# Mutating a minibinder against KIF2A

The target is the kinesin-like protein KIF2A.

Target sequence: MEEQVLEDHRVVFQESIRWLEDEKVLLEMTEEVDYDVESYATQLEQILDQKIDILTELRDKVKSFRCALQEEEQASKQITPKRPRAL

Starting binder sequence: NPDDDKAIRIIIKILKKLFKIVIIIIKKIRATKSSSEKRKLKSILRAIISTTIIALIRFALENIKDKKLKRKIPNSLMNILLGLKDIVHQQ

A model of the two together, with the target as the first chain:
């Protein structure tokens, strides 16, 4: 579970770099004199919708991982460590 | 304008190659059973789409002289970028 969360975070980190580049070129297009403002708004909304979906999926995985860690911690508290015995 | 026509032909040629690459990788995504591997393949494909089409948008902004085309072509390329990313997301 931990290794899968780390790998998914690395993938989303790389996606974030791509989102920044997409948004950067979208902003560059608005620098043209007669840029299409309706297209800009639609295109930005599409970028934001994809970001929300991907980020929400990762957040839900992180929440599940935190729940698993909490369950492991509580199970550990209820188990007394085995002491060495002189047998 | 023959310079603008040449730039548009270059854009179309590169888009055709991109579409072929997109189709190949989508077929691989569909054949992949691991959701972790699917996610990696989707990320690679989105990077290819963004990198290629952003380069084409910048090329159009720098090389197309007709004011209508200089607005319309980058806008169409951005719509293609976002449409292809939406297709990848649905896989």
């Amino acid at each position: 579970m931990e290794e899968q969360v780390l790998e998914d975070h690395r993938v989303v980190f790389q996606e974030s770099i791509r989102w920044l580049e997409d948004e950067k070129v979208l902003l560059e297009m608005t620098e043209e004199v007669d840029y299409d403002v309706e297209s800009y708004a639609t295109q930005l909304e599409q970028i934001l919708d994809q970001k929300i979906d991907i980020l929400t999926e990762l957040r839900d995985k992180v929440k599940s991982f935190r729940c698993a860690l909490q369950e492991e911690e509580q199970a550990s508290k209820q188990i007394t460590p085995k002491r060495p015995r002189a047998l | 304008n023959p310079d603008d026509d040449k730039a548009i032909r270059i854009i179309i040629k590169i888009l055709k190659k991109l579409f072929k690459i997109v189709i190949i990788i989508i077929k691989k995504i569909r054949a992949t059973k691991s959701s972790s591997e699917k996610r990696k393949l989707k990320s690679i494909l989105r990077a290819i789409i963004s990198t290629t089409i952003i380069a084409l948008i910048r090329f159009a902004l720098e090389n197309i002289k007709d004011k209508k085309l200089k607005r319309k072509i980058p806008n169409s390329l951005m719509n293609i970028l976002l449409g292809l990313k939406d297709i990848v997301h649905q896989q």

All structures and effects on binding here are computed, not measured, and reflect how a structure prediction model judges the interface.

## Round 1: A47L/S50P/I57V

The starting design is the first reference. On its helix 2, A47 rests against target R18, S50 hydrogen-bonds to target D22, and I57 lies on target V25 and M29.

If tested, A47L/S50P/I57V is predicted to come out far behind the reference. The binder can no longer be placed reliably. Proline probably disrupts the helix as well as removing the serine hydroxyl, but no mutation is isolated.

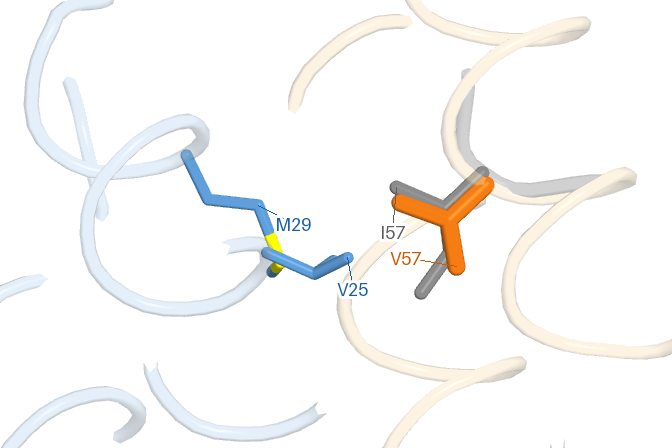
Binder I57V beside target V25 and M29, with the old side chain gray, the new one orange and target residues blue. Each close-up shows one of several predicted models, with close polar atoms joined by dashes; the text follows the consensus of the predictions, so the two can differ.

## Round 2: A47G

This mutation removes the helix 2 methyl group that meets target R18.

Taken alone, A47G is predicted to bind more tightly, and it becomes the reference. G47 only grazes target R18. Binder R71 and H89 gain contacts with target D36 and I54 respectively, while binder I54 leaves target D22. The extra room may let the helices settle differently against the target.

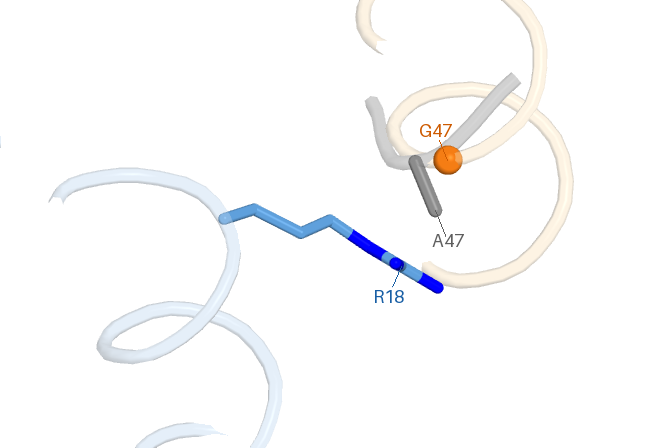
Binder A47G beside target R18.

## Round 3: R46Y/R58P/L82M

On binder helix 2, R46 forms a salt bridge with target E15, and R58 pairs with target E28 while lying near the like-charged K24. On helix 3, L82 sits against target Q43, Q46 and I47.

The computed call on R46Y/R58P/L82M is far worse, with no dependable model of the complex. Losing the arginine charges and putting proline in a helix are both plausible causes, and the methionine's share is unknown.

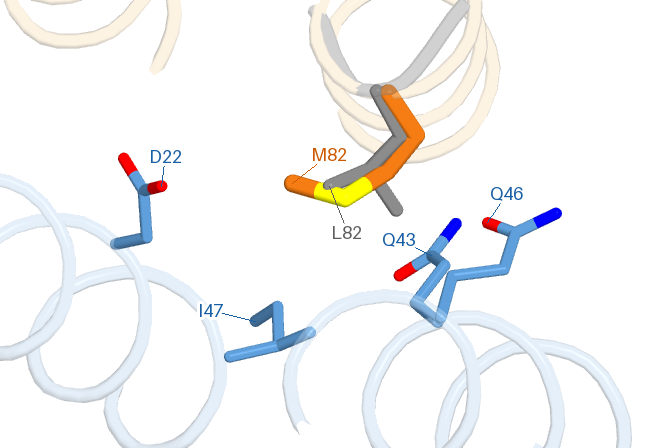
Binder L82M among target D22, Q43, Q46 and I47.

## Round 4: R58F/H89L

Binder R58 pairs with target E28. H89, at the end of helix 3, hydrogen-bonds to target D53 and touches target I54.

Introducing R58F/H89L is expected to lower binding sharply. F58 lies against target V25 and E28, and L89 against target Q50, D53 and I54, while binder I57 loses target M29. Nonpolar contact seems a poor substitute for the salt bridge and hydrogen bond, though either mutation could dominate.

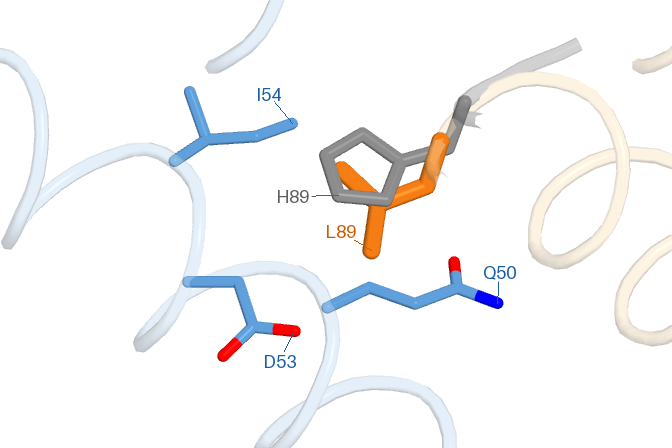
Binder H89L beside target Q50, D53 and I54.

## Round 5: S43E

In the reference, S43 on helix 2 only brushes target E15 and R18.

The S43E variant's predicted engagement with the target fades. E43 reaches target Q14 and forms a salt bridge with target R18, so the new contacts do not explain the loss. A longer, acidic side chain may be unwelcome near target E15.

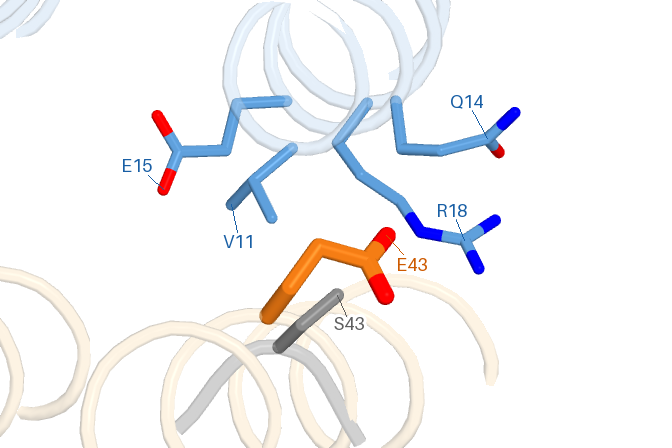
Binder S43E among target V11, Q14, E15 and R18.

## Round 6: R46S/I54F

Binder R46 lies along target E15 and pairs with its charge. Farther along helix 2, I54 contacts target E21 and V25.

The thing to know about R46S/I54F is that it greatly weakens the modelled interaction. No reliable bound arrangement emerges. Serine cannot keep the salt bridge, and phenylalanine may be too bulky between the helices, but the effects cannot be separated.

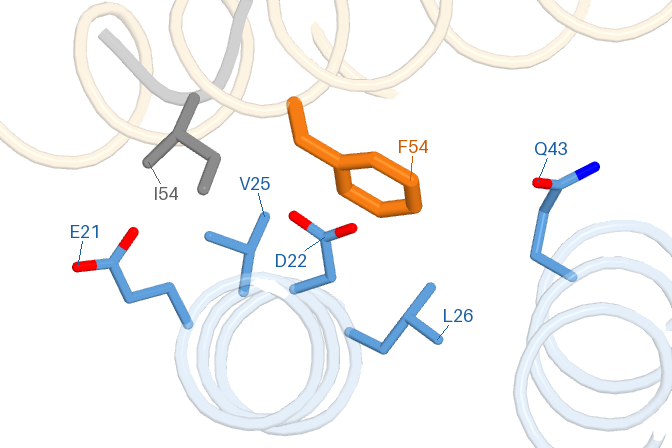
Binder I54F among target E21, D22, V25, L26 and Q43.

## Round 7: K20P/L61R

Binder K20, in helix 1, has no lasting contact with the target. L61, in helix 2, rests against target E32.

In a test, K20P/L61R is expected to come out ahead, and both mutations enter the reference. P20 stays off the interface. R61 forms salt bridges with target E31 and E32, lies against target E28 and hydrogen-bonds to its backbone. A positive charge in this acidic cluster is the likely benefit, although the proline's effect is not isolated.

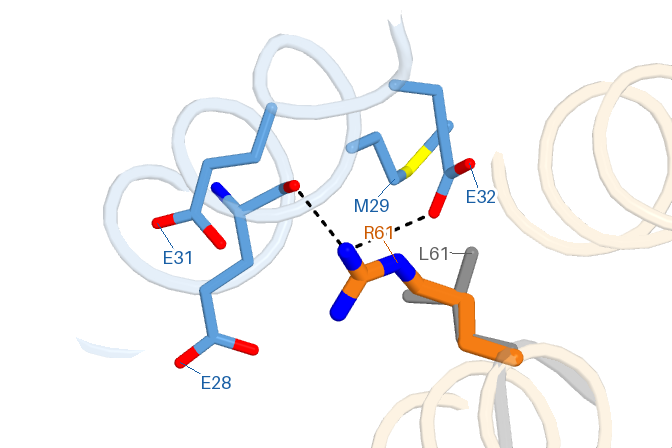
Binder L61R beside target E28, M29, E31 and E32.

## Round 8: R39L/L81M/H89Q

Binder R39, early in helix 2, pairs with target D8 but sits near the positive target K61. On helix 3, L81 skims target D22, and H89 now only skims target Q50, D53 and I54.

Taken as a whole, R39L/L81M/H89Q is predicted to bind more tightly, and it becomes the reference. L39 settles on target D8 and V11, M81 meets target D22, and Q89 stays marginal. Binder S35 and S36 gain hydrogen bonds to target K61 and D8 respectively, and binder R58 adds a salt bridge to target E21. Relief of repulsion near target K61 may let helix 2 sit closer, but the credit belongs to the set.

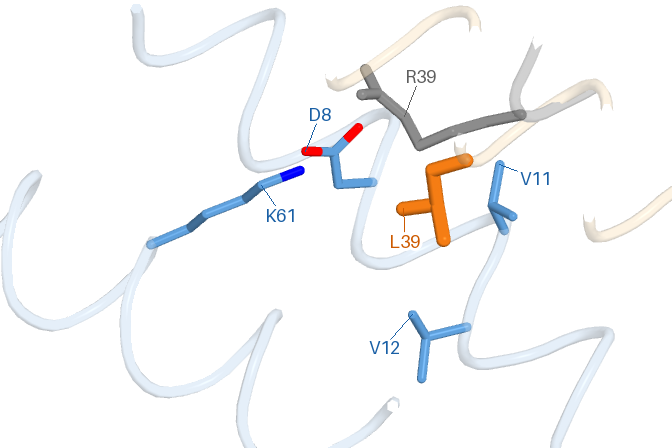
Binder R39L among target D8, V11, V12 and K61.

## Round 9: P74M

Binder P74, in helix 3, sits against target M29.

For P74M, the computed call is no real difference, so the reference stands. M74 keeps target M29 and reaches target E32, while binder R61 loses its packing and backbone hydrogen bond with target E28. The gains and losses may cancel.

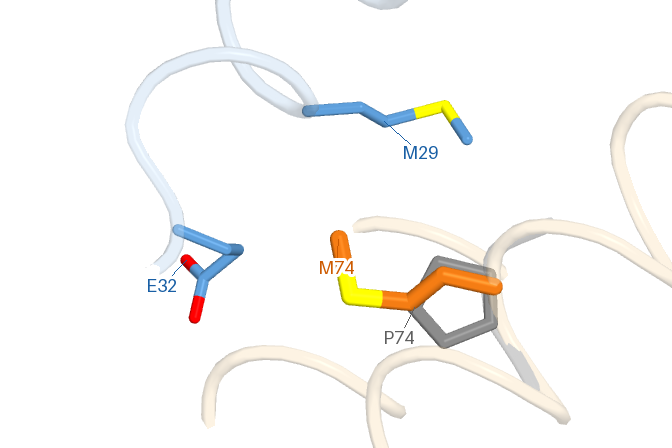
Binder P74M beside target M29 and E32.

## Round 10: I44E/L45A/I54N

On binder helix 2, I44 and L45 make no consistent target contact, while I54 touches target E21 and V25.

Introducing I44E/L45A/I54N is predicted to leave binding about the same, and the set is not kept. N54 still touches target V25 and hydrogen-bonds to target D22, which may offset the lost nonpolar surface.

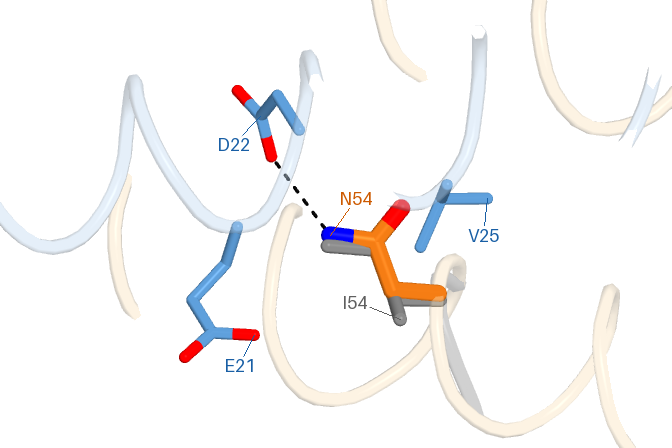
Binder I54N beside target E21, D22 and V25.

## Round 11: P2L/R71K

Binder P2, in helix 1, is off the interface. R71, in helix 3, leans on Y35 in a target loop.

The P2L/R71K variant's modelled engagement remains steady, and the reference is unchanged. L2 finds no partner, and K71 trades the tyrosine contact for a hydrogen bond to the backbone of target D34. Either long, basic side chain seems acceptable here.

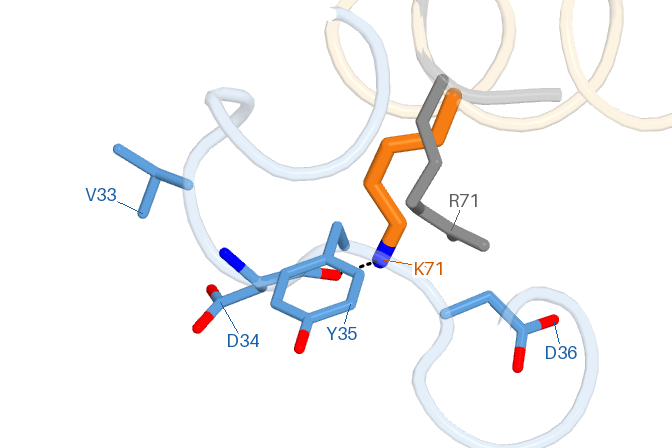
Binder R71K beside target V33, D34, Y35 and D36.

## Round 12: R46E

This mutation reverses the charge of the helix 2 arginine that pairs with target E15.

The main point about R46E is that it weakens the predicted interaction. E46 puts a negative charge near target E15, and binder R58 loses its salt bridge to target E21. Attraction turning into repulsion is the likely cause, which fits the combined variants that also remove R46.

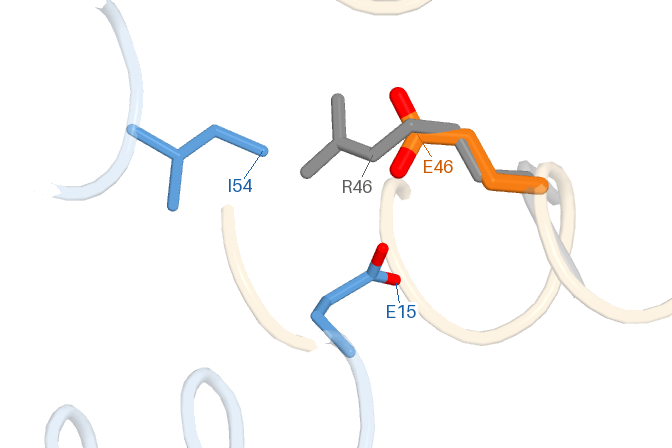
Binder R46E with target E15 and I54.

## Round 13: K40R/K70M/L82Y

Binder K40 (helix 2) grazes target E7 and V11, and K70 (helix 3) grazes target E32. Binder L82 fits against target Q43, Q46 and I47, with a backbone hydrogen bond to target Q50.

If tested, K40R/K70M/L82Y is expected to fall behind the reference. R40 and M70 remain peripheral. Y82 hydrogen-bonds to target D22 but leaves target Q43, and binder I54 and I57 lose target E21 and M29 respectively. The ring may nudge the helices apart, though the other mutations could contribute.

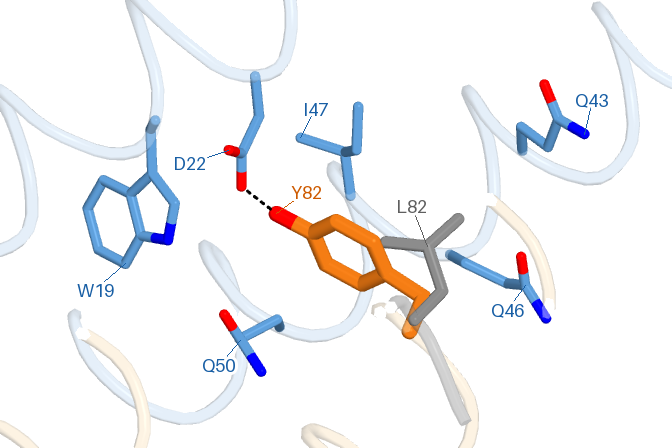
Binder L82Y among target W19, D22, Q43, Q46, I47 and Q50.

## Round 14: S34D/I54N

Binder S34, in the loop before helix 2, has no stable target contact. Binder I54 lies on target E21 and V25.

As a pair, S34D/I54N is predicted to bind about as tightly as the reference, and is not carried forward. D34 just brushes target Q4. N54 again keeps target V25 and hydrogen-bonds to target D22, suggesting that this position accepts a modest polar side chain.

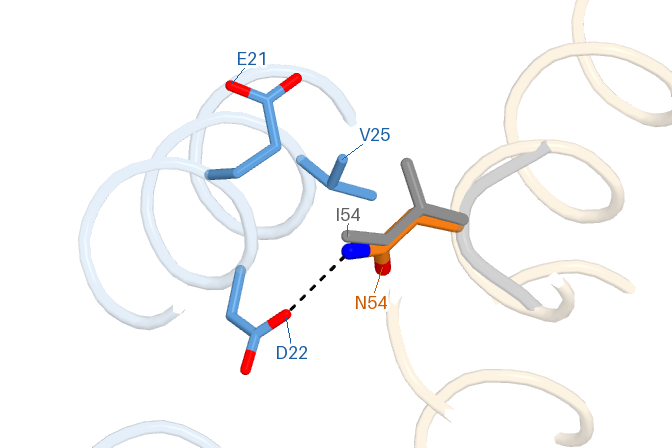
Binder I54N with target E21, D22 and V25.

## Round 15: E62A

Binder E62, in helix 2, has no regular partner on the target.

The computed call on E62A is essentially no difference, and the reference stands. Alanine has no partner either, which probably explains the result.

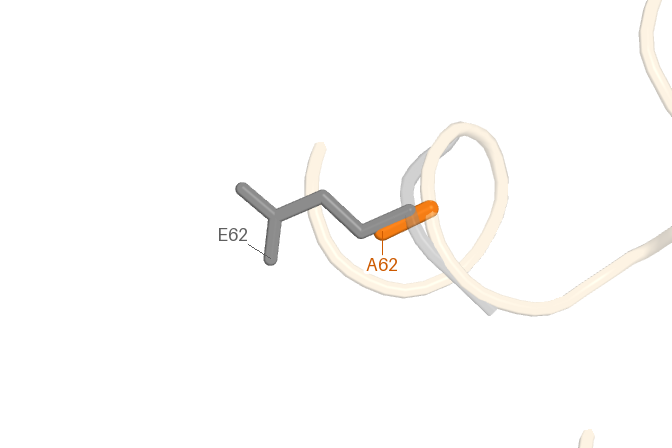
Binder E62A, with no target residue near enough to draw.

## Round 16: L82F

This mutation changes only the helix 3 leucine that fits against target Q43, Q46 and I47.

Introducing L82F is predicted to lower binding. F82 keeps those neighbours but loses the backbone hydrogen bond to target Q50. Binder I57, R58 and R71 also lose target M29, E21 and Y35 respectively. As with tyrosine, an aromatic ring here appears to disturb distant parts of the interface.

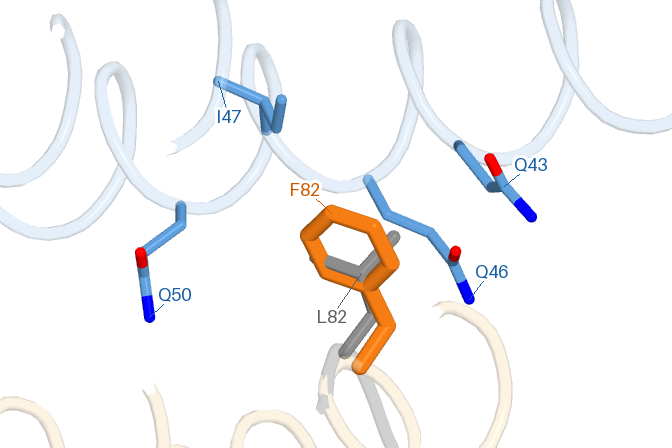
Binder L82F among target Q43, Q46, I47 and Q50.

## Round 17: S34D

Binder S34, the loop residue with no stable target contact, now changes alone.

The S34D variant's predicted engagement holds steady, and the mutation is not kept. D34 only skims target Q4. This suggests that both mutations in round 14 are roughly neutral, rather than cancelling each other.

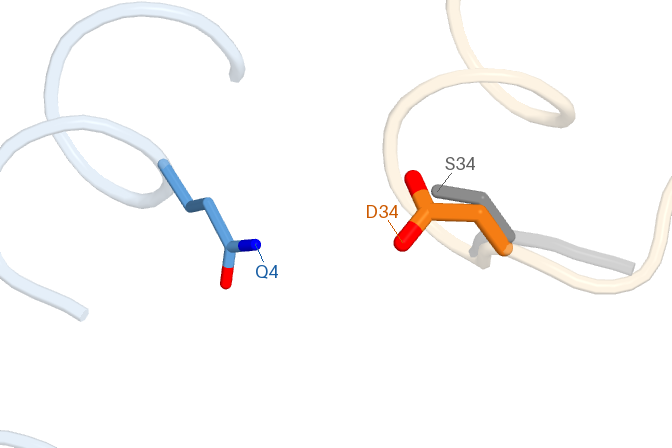
Binder S34D beside target Q4.

## The final design

The best design is the round 8 reference, carrying K20P/R39L/A47G/L61R/L81M/H89Q. It is predicted to be far better than the start, and its interface is modelled with confidence.

Final binder sequence: NPDDDKAIRIIIKILKKLFPIVIIIIKKIRATKSSSEKLKLKSILRGIISTTIIALIRFARENIKDKKLKRKIPNSLMNIMLGLKDIVQQQ

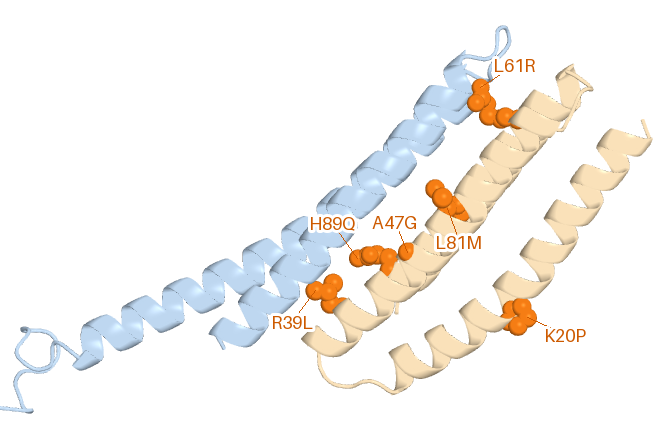
The final complex, with the target pale blue, the binder pale orange and side chains that differ from the start as orange spheres.

## What this target wants

The target's surface is largely acidic, and the predictions favor basic binder residues along it: R46 at target E15, R58 at E21 and E28, R61 at E31 and E32, and K85 at D22. Of these, only position 46 is changed in isolation. Binder position 39 is an exception, since it lies near target K61, and leucine there belongs to a favored set.

Between the charges, the favored models use moderately sized nonpolar side chains. Binder I54, I57, P74 and M78 cover the patch formed by target V25, L26 and M29, while binder L82 meets target I47. Asparagine at 54 and methionine at 74 are tolerated, and glycine is preferred to alanine at 47, opposite target R18. Small polar residues supply hydrogen bonds: binder S43 to target E15 and R18, S50 to target D22, and N75 and N79 to target Q43.

The predictions disfavor glutamate at binder positions 43 and 46, and aromatic rings at 82. Combinations that remove R46 or R58, or put proline in helix 2, fare especially badly, although the blame cannot be assigned to single mutations.